The target is a BAG domain-containing protein from Bacteria, and the 64 residues used here may be one domain of a longer protein. The binder is a nanobody, numbered sequentially along its chain. Every structure and every binding effect described here is computed; none has been measured in a laboratory.

Target sequence: MSKEIEEIRSQIDGLVEKVADLAMQDLRDTISAGEEKSSFKEKQLVRVRRSLEKASHLLLGLDE
Starting nanobody: QVQLVESGGGSVQPGGSLRLSCVVSGYTISGATMGWFRQVPGKGLEWVSGIRGSRGSAYYADSVKGRFTISQDNAKNTVYLQMNSLKPEDTAMYYCAALIFYPGGDSYYVYWGKGTQVTVSS

Modelled complex:
Amino acid sequence: MSKEIEEIRSQIDGLVEKVADLAMQDLRDTISAGEEKSSFKEKQLVRVRRSLEKASHLLLGLDE
Amino acid sequence: QVQLVESGGGSVQPGGSLRLSCVVSGYTISGATMGWFRQVPGKGLEWVSGIRGSRGSAYYADSVKGRFTISQDNAKNTVYLQMNSLKPEDTAMYYCAALIFYPGGDSYYVYWGKGTQVTVSS
């Protein structure tokens, strides 16, 4: 596996982690506003996380 | 099943310190995003602190910055909140929360503990 591919995958893993932090921030904001959790925001955060994981997986395919 | 159990609450005088613990079972905390919230009776729930990601990046509400420190011990599956320089306004029920993305899932889930009481008074 090239160093460049490994570095990109590492950065993507860091972004996956940050998506979880965004979900926690959304939870705190929803609670502070006295609102119910938004299905749209939840689904979007899940979709973003899946897209990042897919990108990481595709890079593995380049390093066969 | 995921369970969170808080402990370490109690009564202290202003300026005192307490350390809260949140022991998690049913899930490994390195895969979760952990946070602390608090609630004064008759008021809404307020976010206090969180640990970002598996690397342990910590962040805090402005009202507790410089006084509170969140940390985690992955070997004990436990999250801590060190509370220093406590003020009467810190009096609240403190709750631990875990936010979890399950593989292949269409949602993330939030799990809560039952809380531990912190009272700061003369």

The site lies almost wholly on target helices. A greasy strip formed by A20, A23, M24, L27, I31, L45 and V46 runs between charged residues: E17, D21, E42 and E53 are acidic, while K18, R28, R49 and R50 are basic. The nanobody meets this surface with its three CDR loops and part of its framework. In each trial the edits are made to the parent, the best design so far, which at first is the starting nanobody.

The first trial combines F101R, D106N and Y108R, all in CDR3. It ranks far worse than the parent, which stays. In the parent, F101 lies against A20, A23, V46 and R49, Y108 covers A23, E42 and L45, and D106 only grazes V46 and R50. The variant has no reliable modelled pose, so its new contacts are unknown. A likely reason is that two arginines bring positive charge to a greasy patch beside the target's own R49 and R50.

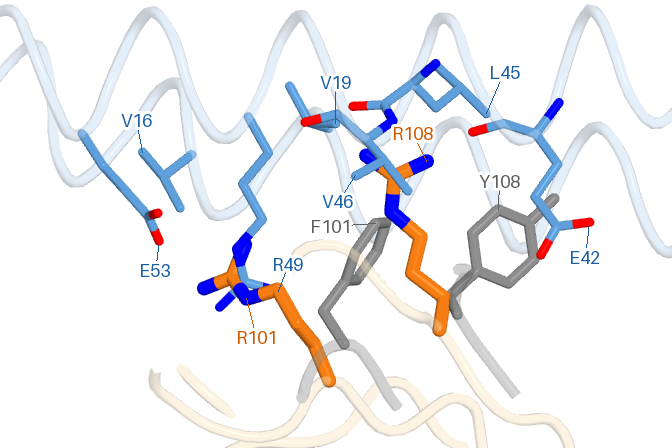
Y108R and F101R in orange over the old side chains in gray, on the parent's pose, with target residues E42, L45, V46 and R49 among those in blue. Only one of the repeated predictions is pictured each time, with dashes for its possible hydrogen bonds; the discussion ignores those that don't recur across predictions.

Trial 2 pairs G35Q in CDR1 with L99I in CDR3. The pair comes out behind in the prediction, and the parent is kept. L99 sits against the target's A23 and M24, and G35 lightly touches M24. Isoleucine is as greasy as leucine, so lost greasiness cannot be the cause; the bulkier glutamine may crowd the site, but the model does not settle the variant's position.

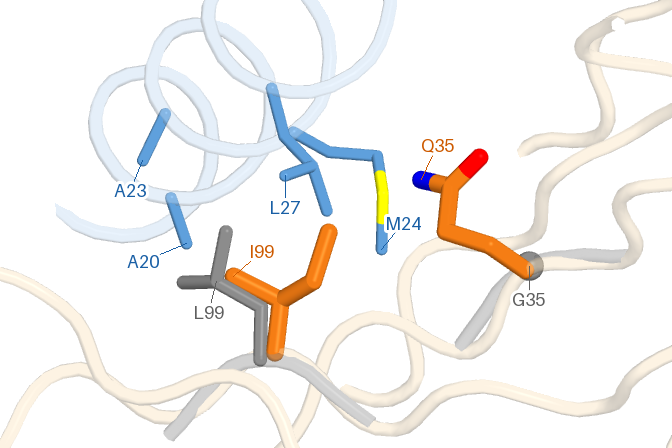
L99I and G35Q on the parent's pose, near target residues A20, A23, M24 and L27.

Trial 3 returns to three CDR3 positions with F101L, D106I and Y108N. It underperforms the parent in silico by a wide margin and is dropped. Two aromatic side chains disappear at once, and with them, probably, much of the cover over A23, L45 and V46. The variant's own contacts cannot be read with confidence.

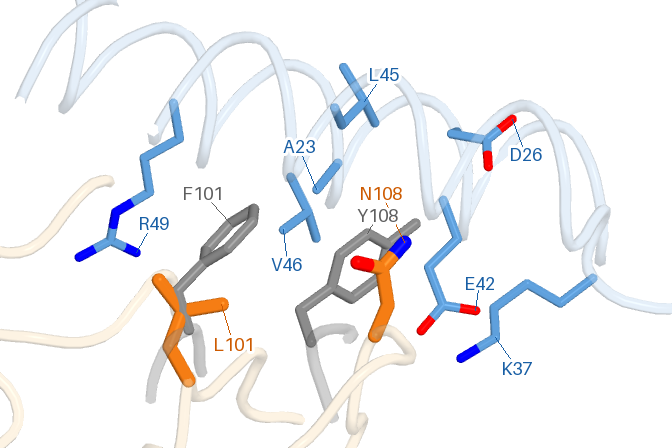
F101L and Y108N on the parent's pose, facing target residues A23, E42, L45, V46 and R49.

Trial 4 joins Y59L in CDR2 to Y108G in CDR3. The variant ranks worse, and the parent stands. Y59 makes only slight contact with D21, whereas Y108 covers A23, E42 and L45 and its backbone hydrogen-bonds to E42. Glycine has no side chain with which to keep that cover, which may explain the loss.

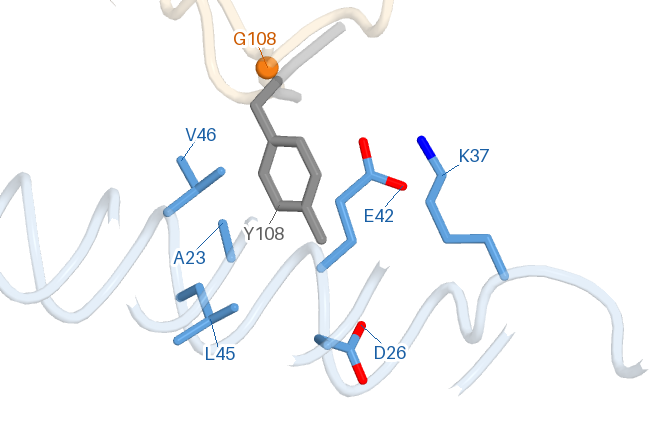
Y108G on the parent's pose, with target residues A23, E42, L45 and V46.

Trial 5 tests I51F and S54T in CDR2 together with Y108D in CDR3. Predicted affinity is expected to be greatly reduced, so the parent is unchanged. I51 has no steady contact with the target and S54 only brushes E17. Aspartate at 108 would put a negative charge near the target's E42, a plausible source of repulsion, though no dependable pose shows it.

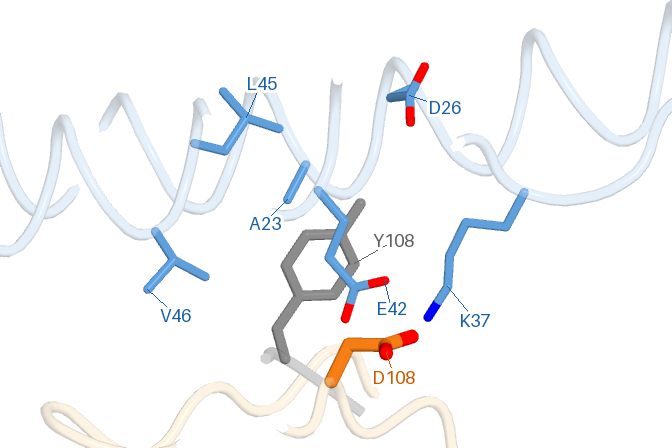
Y108D on the parent's pose, with target residues A23, E42, L45 and V46.

Trial 6 makes L99F and D106T, both in CDR3. It comes out behind in the prediction, and the parent remains. Phenylalanine keeps position 99 greasy but is larger than leucine, so it may fit less well against A23 and M24. Threonine also removes the negative charge of D106 near R50; the two effects cannot be separated.

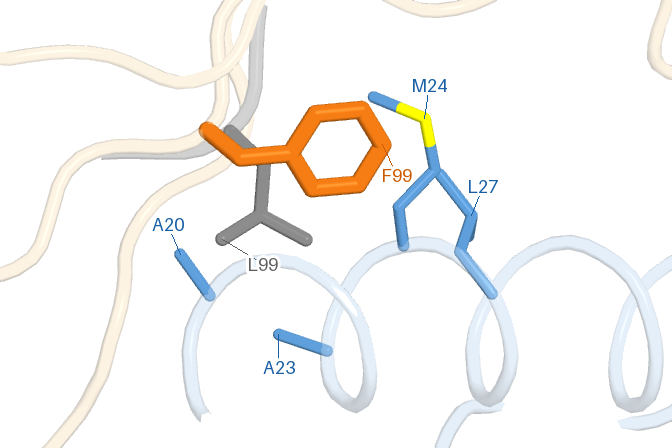
L99F beside target residues A20, A23, M24 and L27.

Trial 7 combines Y59H in CDR2 with D106L and V110L in CDR3. This variant ranks worse than the parent and is not carried forward. V110 rests on the target's L27, and leucine there is still greasy, only larger. With Y59 and D106 both lightly engaged and the new pose uncertain, the contacts give no clear reason.

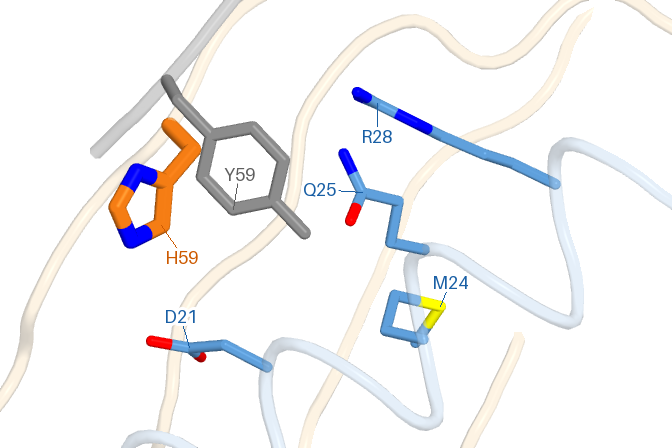
Y59H near target residues D21, M24, Q25 and R28.

Trial 8 changes CDR3 at three places: G104Y, S107G and V110I. The result underperforms the parent in silico, and the parent is retained. S107 hydrogen-bonds to the target's E42, and glycine has no side chain to replace that bond, which may contribute. G104 has no steady contact beforehand, and what tyrosine does there is unresolved.

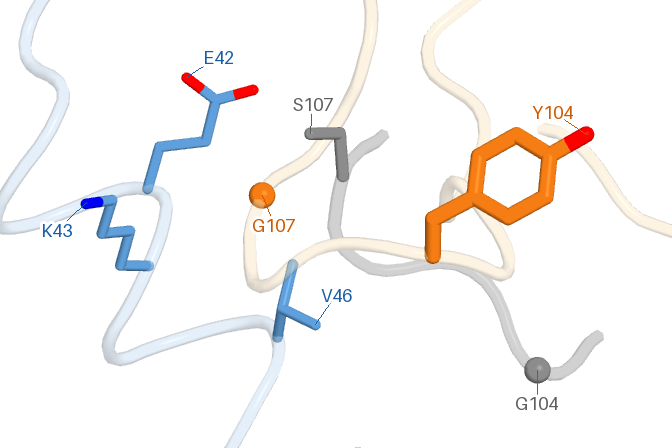
S107G and G104Y near target residues E42, K43 and V46.

Trial 9 rewrites part of CDR2 with R52S, G53Q and R55T. It ranks far better and becomes the new parent. Before, R52 lies against D21, R55 rests on E17 and bonds to it through its backbone, and G53 has no steady contact. Now S52 hydrogen-bonds to D21, while Q53 covers E17 and its backbone bonds to D21. The unedited S54 also engages E17, K18 and D21, although T55 makes no steady contact. The gain may come from this denser polar network around D21, which outweighs the loss of two arginines near acidic residues; the three edits cannot be credited separately.

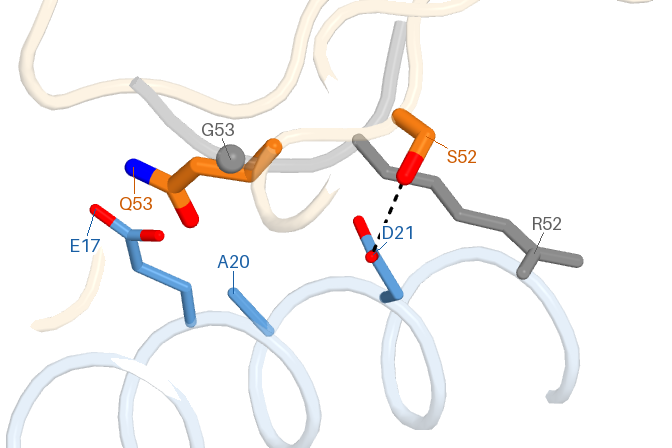
R52S and G53Q beside target residues E17, A20 and D21.

Trial 10 applies G105A and Y108N to this new parent, both in CDR3. The pair ranks far worse, and the parent holds. G105 bonds through its backbone to R50, and Y108 still covers A23, E42 and L45. Asparagine is smaller and more polar than tyrosine, so it probably covers that greasy surface poorly; alanine's share is unknown.

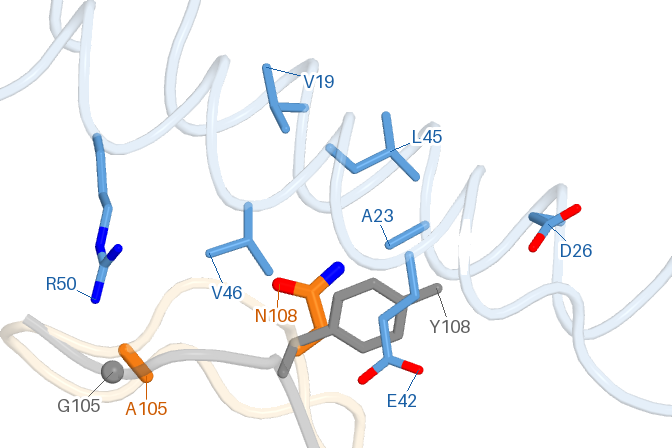
Y108N and G105A on the parent's pose, with target residues A23, E42, L45, V46 and R50.

Trial 11 brings together S54R in CDR2 with F101L and D106N in CDR3. It comes out far behind in the prediction and is set aside. In this parent, D106 forms a salt bridge with the target's R50. Asparagine has no charge with which to keep it, a likely part of the loss, but S54 and F101 are also well engaged, so blame is shared.

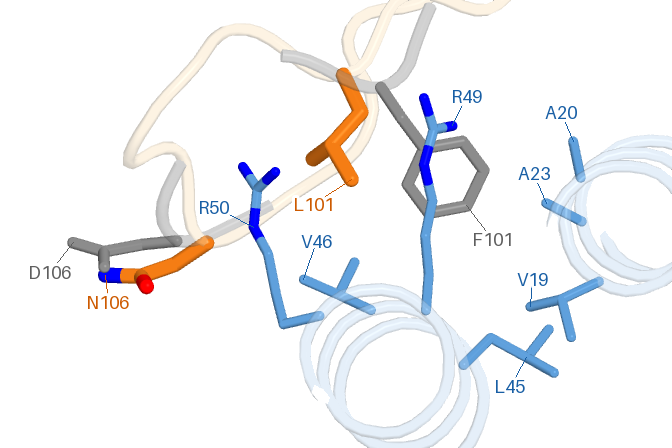
F101L and D106N near target residues V19, A20, V46, R49 and R50.

Trial 12 sets S54N in CDR2 beside G105Y and Y108N in CDR3. Affinity is expected to be much reduced, and the parent stays. The aromatic ring at 108 is lost again, while a bulky one arrives at 105, where glycine's backbone bonds to R50. Either change could disturb the loop, but the model cannot place the variant securely.

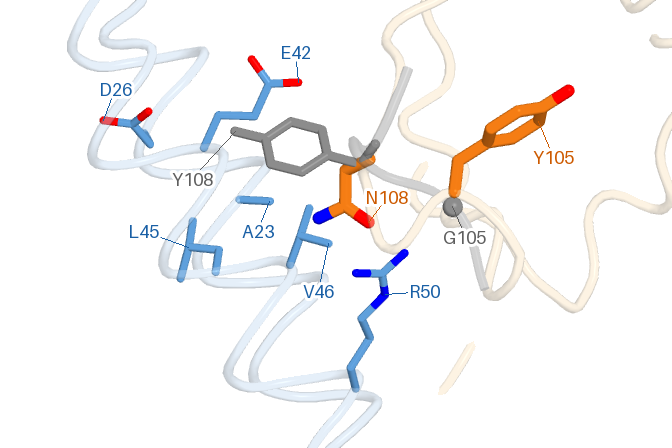
Y108N and G105Y on the parent's pose, with target residues A23, E42, L45, V46 and R50.

Trial 13 spreads its edits across all three CDRs: G35W, S52D and G104W. The variant ranks far worse, leaving the parent in place. S52 hydrogen-bonds to D21, and aspartate would set a negative charge against that acidic residue. Repulsion is thus a reasonable inference, though two large tryptophans replace glycines in the same trial.

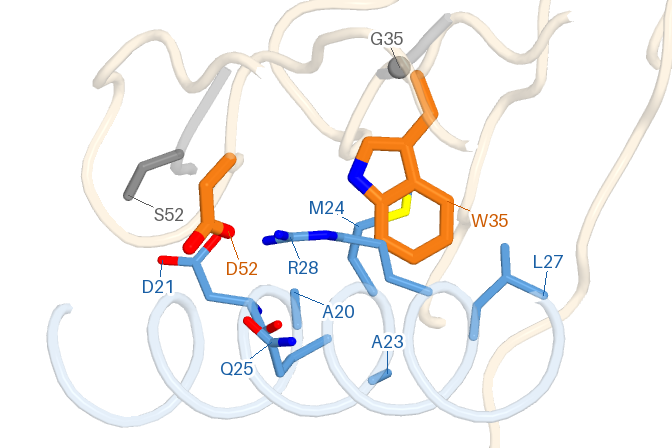
G35W and S52D on the parent's pose, near target residues D21, A23, M24 and R28.

Trial 14 pairs Y59E in CDR2 with Y108F in CDR3. It outperforms the parent in silico and replaces it. Y59 had been lying against R28; E59 instead forms a salt bridge with it, joining opposite charges. F108 keeps an aromatic ring over A23 and L45 and adds V46, while no longer touching E42. F101 gives up A20 and A23, yet G104 gains a backbone bond to E53. Charge pairing at 59 and greasy cover at 108 both suit their surroundings, but the trial does not show which matters more.

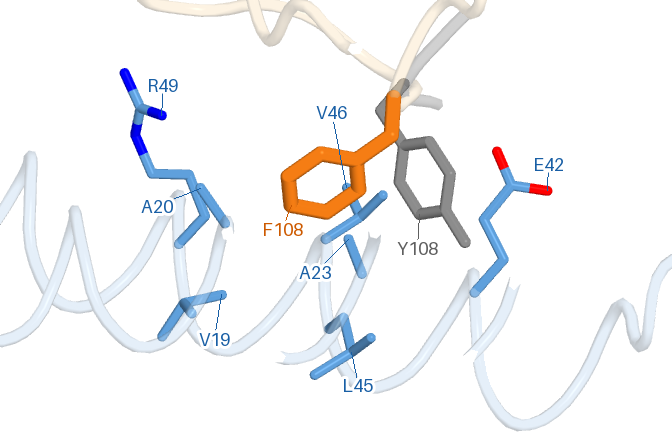
Y108F against target residues A23, E42, L45, V46 and R49.

Trial 15 tries Q53K in CDR2 with L99W and V110N in CDR3. The combination falls far behind in the prediction, and the parent is kept. Lysine's charge should suit E17 and D21, so charge at 53 does not explain the drop. Polar asparagine facing L27, or bulky tryptophan near A23 and M24, is a likelier cause.

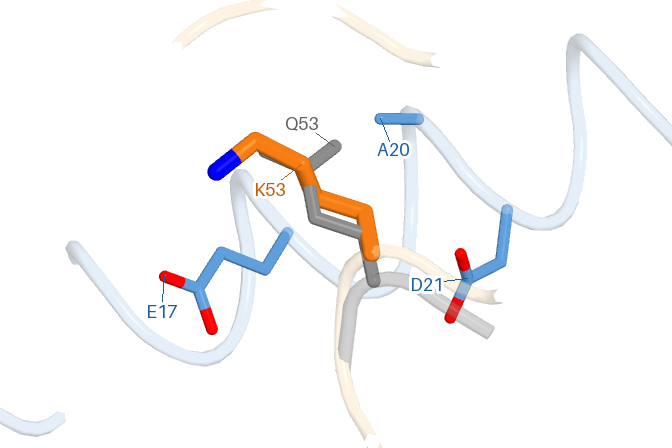
Q53K beside target residues E17, A20 and D21.

Trial 16 consists of S54T in CDR2 and F101L in CDR3. It ranks far worse, so nothing changes. Here the new contacts are visible: T54 keeps E17 and a hydrogen bond to D21, but loses K18 and the backbone bond to D21. L101 keeps R49 and loses V46. A salt bridge from D106 to R50 appears, and F108 reaches E42, without rescuing the ranking. The smaller, non-aromatic leucine may cover less surface, though so large a drop is not fully explained.

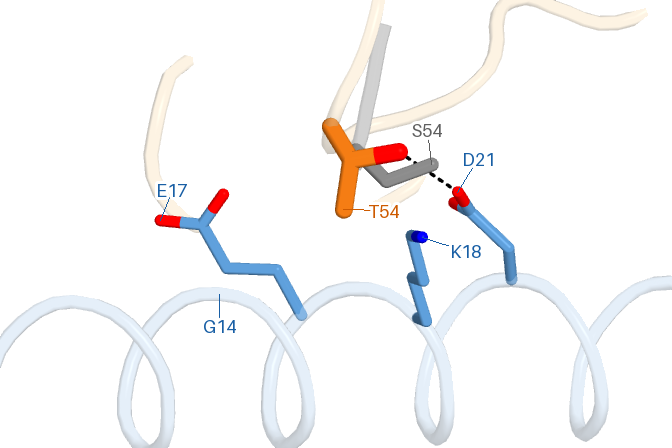
S54T near target residues G14, E17, K18 and D21.

Trial 17 makes S52R and E59P, both in CDR2. It underperforms the parent by a wide margin in silico and is discarded. Proline carries no charge, so the salt bridge between E59 and the target's R28 cannot survive. Arginine at 52 could in principle attract D21, but no trustworthy pose shows that it does.

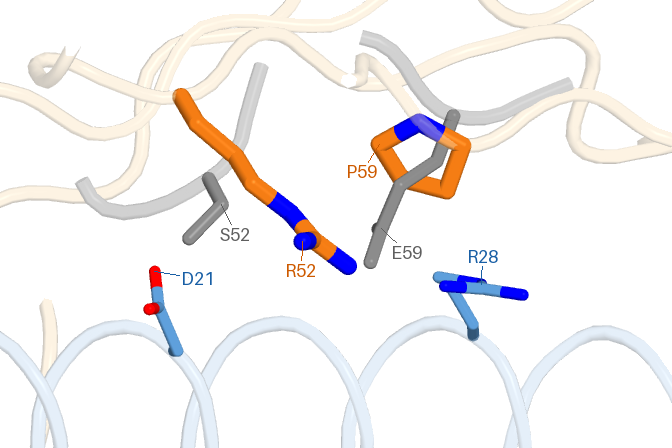
S52R and E59P on the parent's pose, with target residues D21 and R28.

Trial 18 changes L99N and G105Y in CDR3. The pair ranks far worse, and the parent stands. Asparagine puts a polar group where leucine had met A23 and M24, a probable mismatch, while tyrosine adds bulk at the glycine whose backbone bonds to R50.

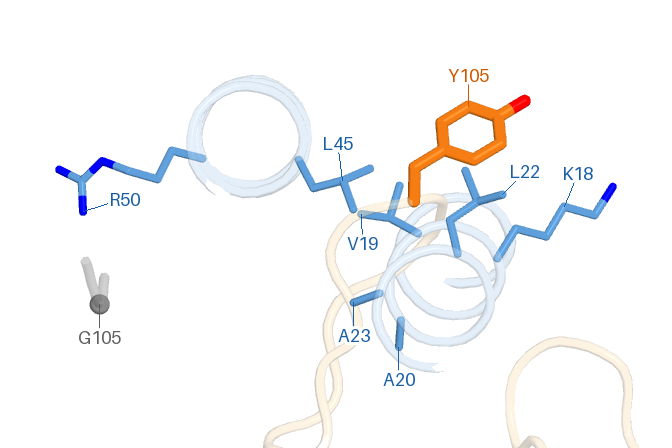
G105Y on the parent's pose, near target residues V19, A23, L45 and R50.

The best design is therefore the parent from trial 14, carrying R52S, G53Q, R55T, Y59E and Y108F. It ranks far better than the starting nanobody, with a predicted interface of only moderate confidence.

Final nanobody: QVQLVESGGGSVQPGGSLRLSCVVSGYTISGATMGWFRQVPGKGLEWVSGISQSTGSAEYADSVKGRFTISQDNAKNTVYLQMNSLKPEDTAMYYCAALIFYPGGDSFYVYWGKGTQVTVSS

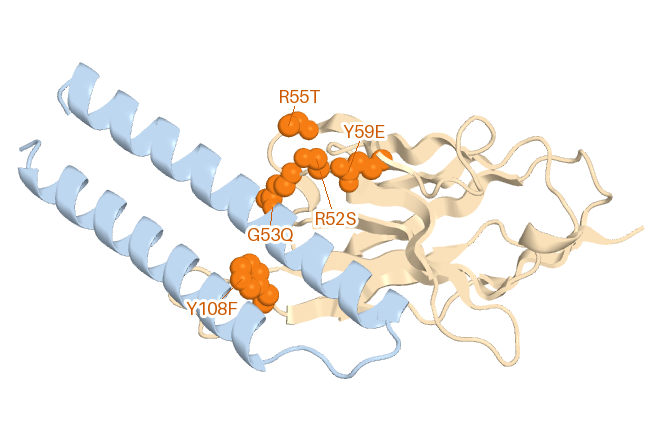
The whole complex, with the target in pale blue, the nanobody in pale orange and the side chains changed from the start as orange spheres.

What this target wants, as far as the predictions show, is a greasy center with polar and charged contacts matched around it. Every trial changes at least two residues, so these lessons are tentative. At 108 they favor an aromatic side chain over A23 and L45: phenylalanine belongs to a winning pair, while arginine, asparagine, aspartate and glycine appear only in losing sets. Position 101 also seems to need its phenylalanine near V46 and R49, since leucine and arginine always accompany large losses. At 99 and 110, leucine and valine suit A23, M24 and L27; larger or reshaped greasy replacements come with losses, and sets containing asparagine fare worst.

In CDR2, the predictions favor small or medium uncharged polar residues at 52, 53 and 54, facing E17, K18 and D21, and glutamate at 59 to pair with R28. The acidic D106 near R50 is best left alone, as is S107 beside E42. Glycines 35, 104 and 105 are poor places to add bulk. The framework residues F37, L45, W47 and W112, which line L27, R28 and I31, are never edited, so keeping them is prudent rather than tested.